The target is Glu S.griseus protease inhibitor, a flowering-plant protein, of which this chain may be one domain: MTDVCSDTGKSSWPELVGISGEVAVQIIVRENPKVRSTIVKEGMMVTMDFRCDRVRVWVDKYGIVKDIPQIG
The binder is a nanobody, and its starting sequence is: QVQLQESGGGTVQPGGSLKLSCSAAPESFSSLYSFGWFRQAPGQEREFVAGIYRYSTIAYYADSVKGRFTISRDNAMNAVYLQMNSVKAEDTAVYYCAASDTYSRVDDPEQYDYWGQGTQVTVSS

The two are predicted to dock like this:
């Protein structure tokens, strides 16, 4: 978590671990309308960059959120 | 480059019905996750009508159309639809289909990267 993302609103969703990734992405963009969200399946490669307007939702093979979604 | 194509616009009487369609090539459509319908009357800002996500049955509506319009999506046909029922004079506008390759706030036009050319709907007696 860095100061470069100040003024972005809610930045972390620990409460969403264990729910459907499809439900989680909808909650995330409702609660912070400035972000875009994607579902990332465990094991997938992603870019190493950091963005203040992105929330990746990591899901297990059943599509269930396994890591705390957060801006990055 | 995603190209959205709207169809189904036209003239309809108050109280009538009309169905709008929005499609893209299969390979383009498969990359889209957020879909919206917007409309713009002359001299007014573009306003949200309805939105839906690629893998969700939950639809979102502007209060002004709730109960009268239905958005739907057919992933096999690579299309999104807007069923307009019980139309009113104030529904007269150019209707635009919009889409994004991410999950984003469906009612925010700035969150959409791809837009159709628009289709005119005119409600007149």
């Amino acid at each position: 978590m860095t100061d470069v993302c100040s003024d972005t609103g809610k930045s972390s969703w620990p409460e969403l671990v264990g729910i459907s990734g499809e439900v989680a992405v909808q909650i995330i963009v409702r609660e912070n309308p400035k972000v875009r969200s994607t579902i990332v399946k465990e094991g997938m490669m992603v870019t190493m960059d950091f963005r203040c307007d992105r929330v990746r939702v990591w899901v297990d093979k059943y599509g269930i959120v396994k890591d705390i979604p957060q801006i990055g | 480059q995603v190209q959205l194509q709207e169809s189904g616009g036209g003239t309809v009487q108050p109280g009538g019905s009309l169905k709008l369609s929005c499609s893209a090539a299969p390979e383009s459509f498969s990359s889209l996750y957020s879909f919206g319908w917007f409309r713009q009357a002359p001299g007014q800002e573009r306003e949200f009508v309805a939105g839906i996500y690629r893998y969700s049955t939950i639809a979102y509506y502007a209060d002004s159309v709730k109960g009268r319009f239905t958005i739907s999506r057919d992933n096999a046909m690579n299309a999104v639809y807007l069923q307009m029922n019980s139309v009113k004079a104030e529904d007269t506008a150019v209707y635009y289909c919009a889409a994004s390759d991410t999950y984003s706030r469906v009612d925010d036009p700035e969150q959409y990267d791809y837009w159709g050319q628009g289709t005119q709907v005119t409600v007149s007696s």

Residues are counted straight along each chain. Every structure here is a computer prediction, and so is every verdict on binding; nothing has been measured.

Where does the nanobody sit? The target offers a helix carrying E22, V25, Q26, V29 and R30, a loop with P33 and K34, and a strand running from R36 to I39. In the starting model, the binder's CDR2 lies over the helix: Y53 packs on Q26, Y55 packs on E22, and S56 and Y60 hydrogen-bond to Q26. CDR3 covers the rest. Y103 reaches E22, V25 and S37, T102 packs on R36 and T38, R105 packs on P33, Q111 hydrogen-bonds to R36, and D113 forms a salt bridge with R36. The starting design is the first running best.

What happens when CDR3 takes T102V + S104I + Q111E? The combination is predicted to impair binding severely, so the running best stays. T102 had packed on R36 and T38, S104 had only grazed the target, and Q111 had hydrogen-bonded to R36 through both backbone and side chain. The new residues have no reliable modelled position. E111 is opposite in charge to R36, so simple charge does not explain the loss.

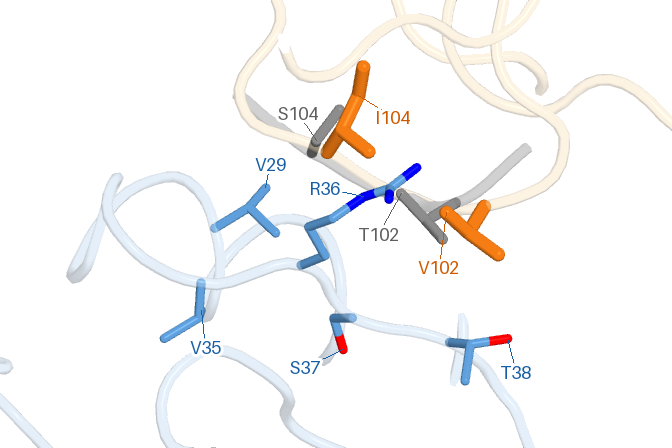
T102V and S104I beside target residues V29, V35, R36, S37 and T38, with the old side chains gray, the new ones orange and the target's residues blue. Each close-up shows one of several predicted models, with close polar atoms joined by dashes; the text goes by what most predictions agree on, which may be fewer bonds.

And S56R + Q111K, one mutation in CDR2 and one in CDR3? Predicted affinity decreases greatly, and the mutations are dropped. S56 had hydrogen-bonded to Q26, and Q111 to R36; neither replacement is placed with confidence. Perhaps arginine, much larger than serine, does not suit the spot beside Q26, but the round cannot separate the two changes.

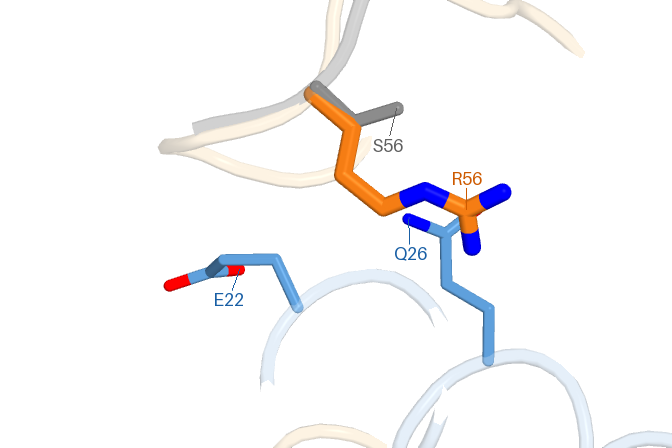
S56R laid onto the earlier design's pose, near target residues E22 and Q26.

Now Y55D + Y60G, both in CDR2: what do they do? The modelled interaction gets weaker, and the running best is unchanged. Y55 had packed on the target's E22, and Y60 had hydrogen-bonded to Q26. The model gives no trustworthy contacts for D55 or G60. Both mutations remove an aromatic ring, which is a plausible shared cost.

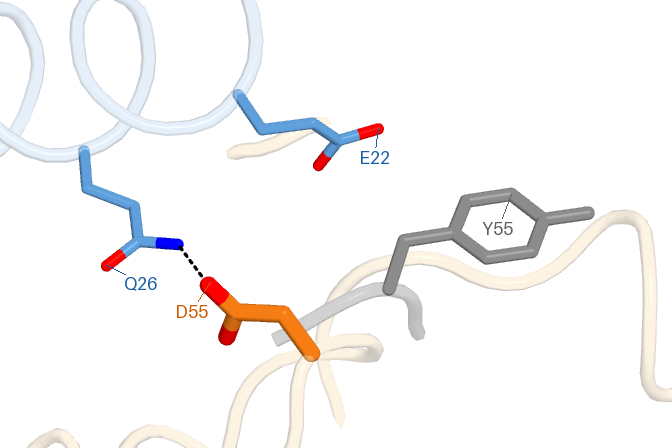
Y55D near target residues E22 and Q26.

Suppose the same two positions become greasy, with a third change in CDR3: Y55V + Y60M + Y112F? This variant is predicted to bind more weakly than the running best, which stands. The packing on E22 and the hydrogen bond to Q26 are again at stake, while Y112 had only brushed R36. The new contacts cannot be read reliably. One inference is that V55 and M60, lacking tyrosine's hydroxyl, are poorer partners for polar E22 and Q26.

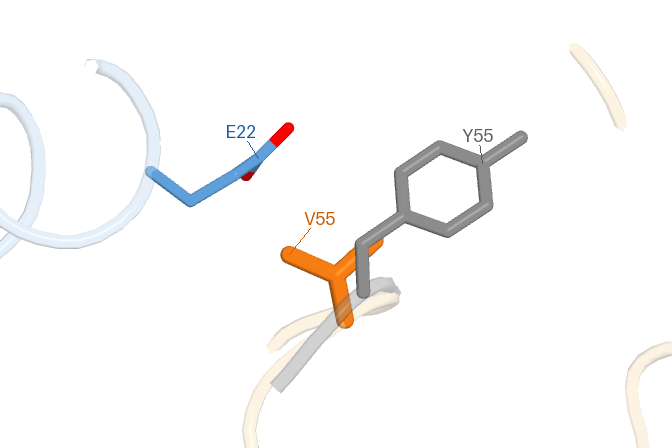
Y55V near target residue E22.

What of S104D + R105P, side by side in CDR3? The pair is predicted to be highly damaging and is not kept. S104 had touched V29, V35 and R36 only lightly, whereas R105 had packed on P33. Neither new side chain has a dependable place in the model. Proline is rigid and may disturb the loop here, though S104D could share the blame.

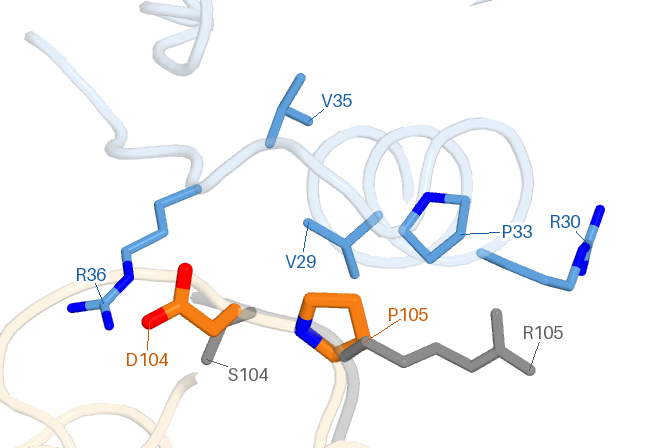
S104D and R105P laid onto the earlier design's pose, near target residues V29, R30, P33, V35 and R36.

Can position 55 carry a positive charge, as in Y55R + Y112I? Binding is predicted to be impaired, and the running best remains. Yet R55 still packs on E22 and adds a salt bridge to it, and the unchanged Y60 now packs on R30. The only listed loss is Y112's faint touch on R36. The contacts do not explain this result; a new salt bridge is no guarantee of a better prediction.

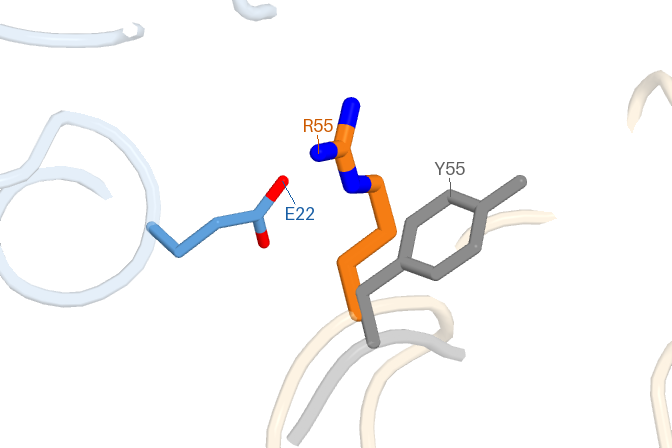
Y55R near target residue E22.

What does D113Q do on its own, near the end of CDR3? Predicted affinity drops sharply, and D113 stays. In the running best, D113 forms a salt bridge with the target's R36. Glutamine is polar but uncharged, so it cannot replace that bridge, which is the likely reason for the loss. The model is too unsure to show what Q113 does instead. With only one mutation, the effect belongs to this position.

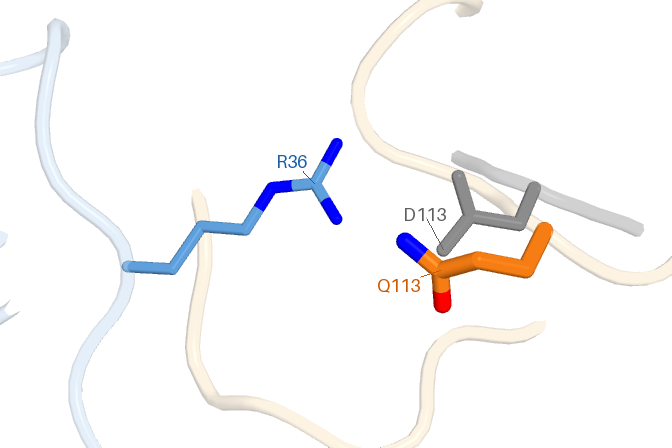
D113Q near target residue R36.

And D107E, also alone in CDR3? This mutation is predicted to improve binding strongly, and it is carried forward. D107 had no steady contact with the target, but E107 forms a salt bridge with R30. Glutamate has the same charge as aspartate on a longer side chain, and that extra length probably lets it engage R30. Y60 now packs on R30 too, while the binder's R105 sits near R30 with a like charge, a possible small cost.

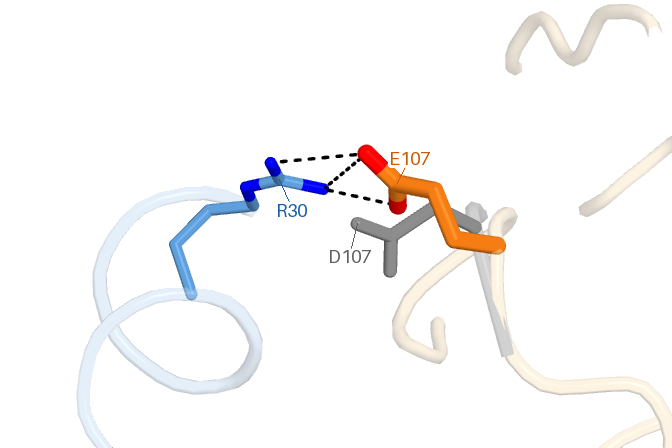
D107E near target residue R30.

With E107 in place, what follows from S56Y + S100E + Y103V? The modelled interaction becomes far weaker, and the running best holds. S56 and S100 had made only light contact, with Q26 and R36. Y103 did much more: it hydrogen-bonded to E22, packed on V25 and S37, and paired backbone to backbone with S37. Valine has neither ring nor hydroxyl, so V103 probably cannot replace those side-chain contacts, but three changes came together and the new pose is uncertain.

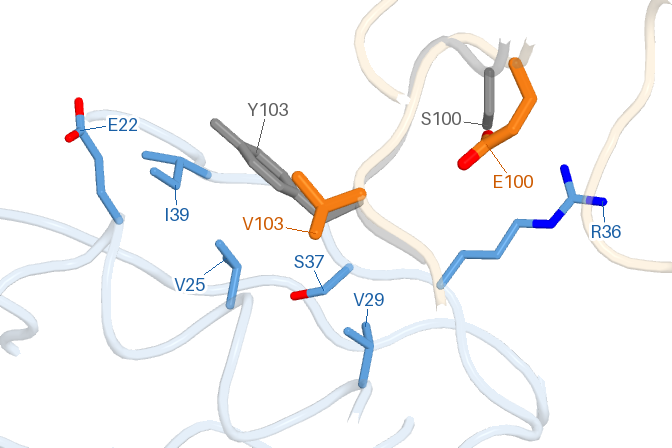
S100E and Y103V near target residues E22, V25, V29, R36, S37 and I39.

What about S100L + T102D + D108A in the same loop? Together they are predicted to weaken binding, and none is kept. L100 packs on R36, where S100 had only grazed it. D102 hydrogen-bonds to T38 but gives up T102's packing on R36 and T38. A108 loses a slight touch on P33. The exchange at 102 may be a poor one, though the round does not isolate it.

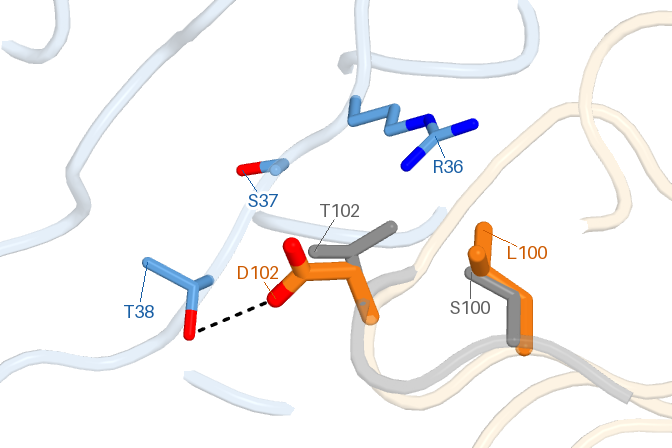
S100L and T102D near target residues R36, S37 and T38.

How does the running best respond to Y53R + T102I + Y103D? It is predicted to bind much more weakly, so the mutations are set aside. Y53 had packed on Q26, T102 on R36 and T38, and Y103 had held its place between E22 and S37. No new contact can be trusted. D103 would bring a negative charge towards the target's negative E22, a likely part of the trouble.

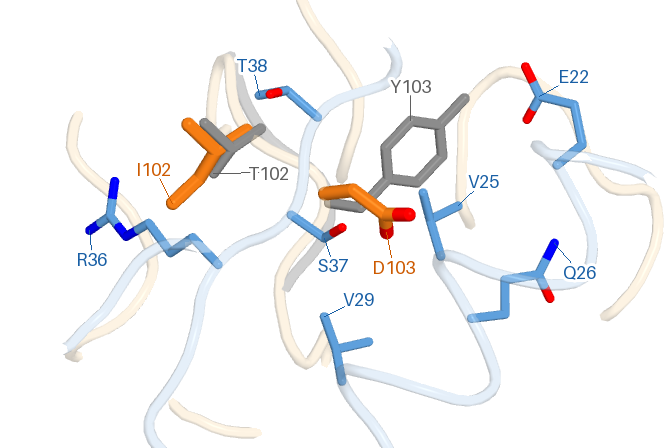
T102I and Y103D laid onto the earlier design's pose, near target residues E22, V25, Q26, V29, R36, S37 and T38.

Then Y60K + Y103L + S104Q, spanning CDR2 and CDR3? The combination is predicted to be severely damaging, and the running best does not move. Y60 had packed on R30, Y103 had made its broad set of contacts, and S104 had touched the target lightly. The replacements have no settled pose. K60 would put a positive charge near positive R30, which may contribute, but the other two changes are not ruled out.

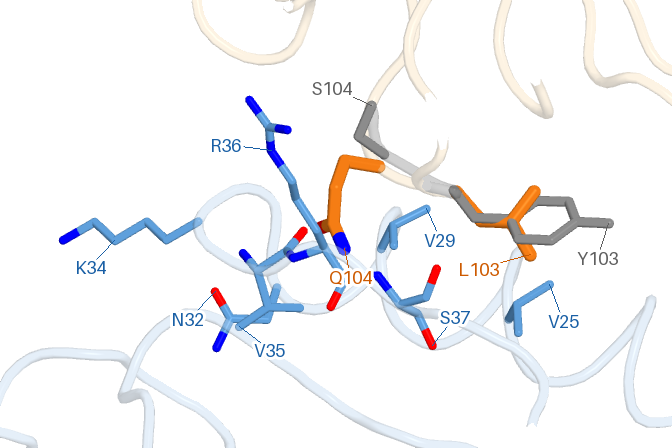
Y103L and S104Q laid onto the earlier design's pose, near target residues V25, V29, N32, K34, V35, R36 and S37.

What if CDR3 takes D101Y + S104V? This pair is predicted to be advantageous, and both mutations join E107 in the running best. Y101 grazes R36, where D101 had no steady contact. V104 packs on R36, where S104 had only brushed V29, V35 and R36. Meanwhile T102 loses its packing on R36. Valine's larger side chain may offer more contact surface than serine's, but the gain belongs to the pair.

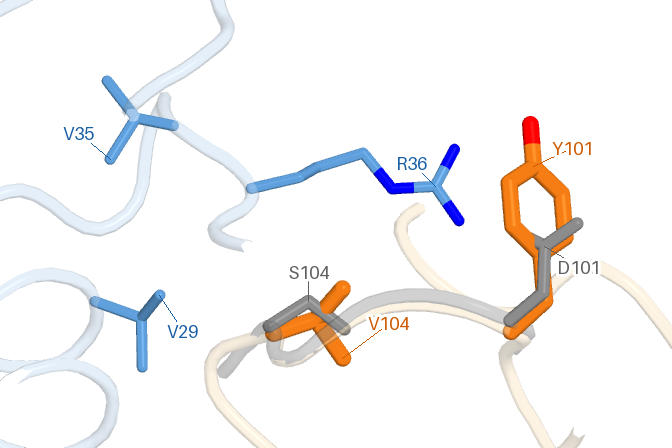
D101Y and S104V near target residues V29, V35 and R36.

Next, Y53R + V106I + E107S: what becomes of the interface? Predicted affinity falls steeply, and the running best keeps its residues. Y53 had packed on Q26, V106 had lightly touched R30, and E107 had bridged to R30. Serine is short and uncharged, so S107 cannot rebuild that salt bridge, a probable contributor. The model offers no reliable contacts for any of the three.

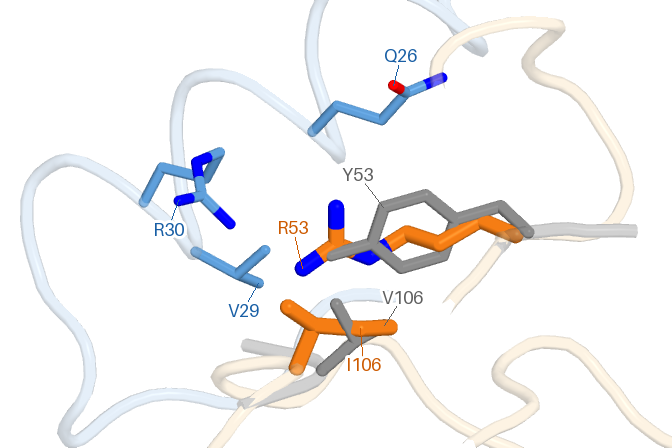
Y53R and V106I laid onto the earlier design's pose, near target residues Q26, V29 and R30.

Does S56N + Y103L + R105M change the picture? Binding is predicted to be badly impaired, and nothing is carried over. S56 had hydrogen-bonded to Q26, Y103 had made its many contacts, and R105 had packed on P33 with its charge close to R30. M105 removes that like charge, yet the combination is not rescued. L103 has no hydroxyl to hydrogen-bond with E22, which may matter more, though the new pose is unclear.

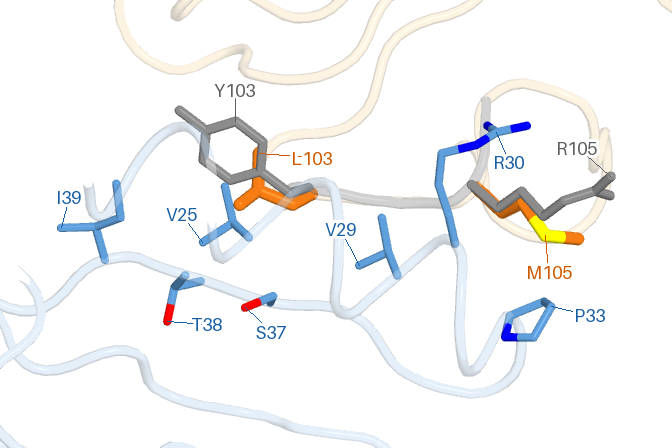
Y103L and R105M laid onto the earlier design's pose, near target residues V25, V29, R30, P33, S37, T38 and I39.

And T57G + Y101D + Q111K, where 101 returns to its starting residue? The variant is predicted to bind more tightly, and all three mutations are kept. K111's side chain hydrogen-bonds to the backbone of P33, as Q111's did, and K111's own backbone now also bonds to R36. Elsewhere I58 packs on Q26, and T102 regains its packing on R36. Position 57 touches nothing before or after, and D101 gives up only a faint contact. Lysine's long polar side chain seems to suit the P33 backbone, but the credit stays shared.

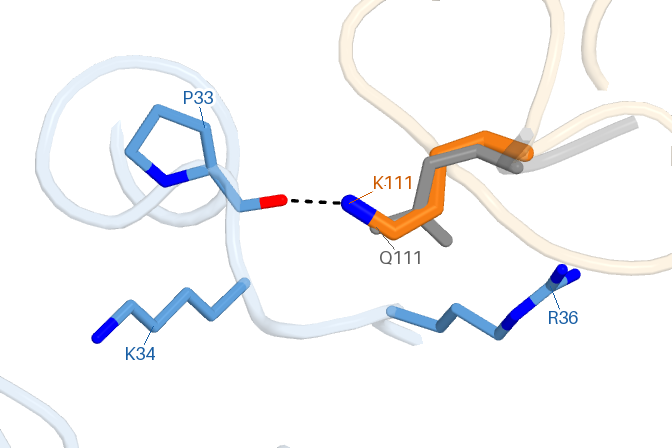
Q111K near target residues P33, K34 and R36.

The rounds end here, and this running best is the overall best: the starting design with T57G + S104V + D107E + Q111K. It is predicted to bind far more tightly than the start, and its modelled interface is confident. Its sequence is: QVQLQESGGGTVQPGGSLKLSCSAAPESFSSLYSFGWFRQAPGQEREFVAGIYRYSGIAYYADSVKGRFTISRDNAMNAVYLQMNSVKAEDTAVYYCAASDTYVRVEDPEKYDYWGQGTQVTVSS

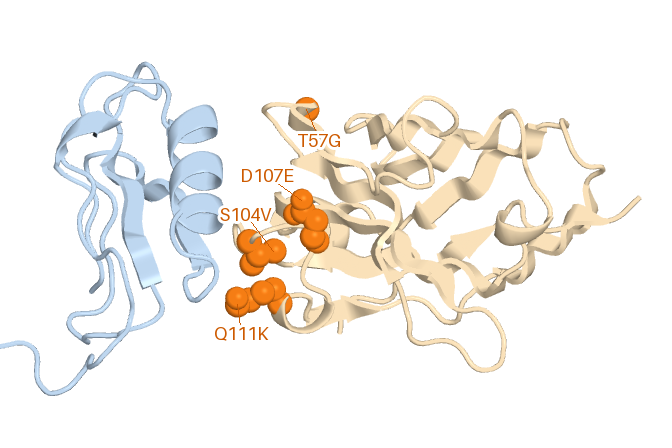
The whole final complex, with the target pale blue, the binder pale orange and the side chains that differ from the start shown as orange spheres.

So what does this target want from a binder? The predictions favor negative charge facing its two arginines. D113 opposite R36 and E107 opposite R30 have the clearest support, because D113Q and D107E were each tried alone. At 107, length seems to count as well as charge.

They also favor keeping tyrosine at 103, the residue with the broadest contacts. Valine, aspartate and leucine all accompany large predicted losses there, though always with other mutations. Tyrosines at 53, 55 and 60 look worth keeping over the helix, with the same caution; even R55, with its salt bridge to E22, comes out behind.

Around the strand, T102 is best left alone on present evidence, and V104 appears in the best design, although its own share is unproven. R105 packs on P33, and both rounds that replace it do badly. K111 depends on its company: it falls with S56R and succeeds with T57G + Y101D.

What should be avoided? Probably losing charge at 107 or 113, trading away Y103, and judging a mutation by one new contact alone.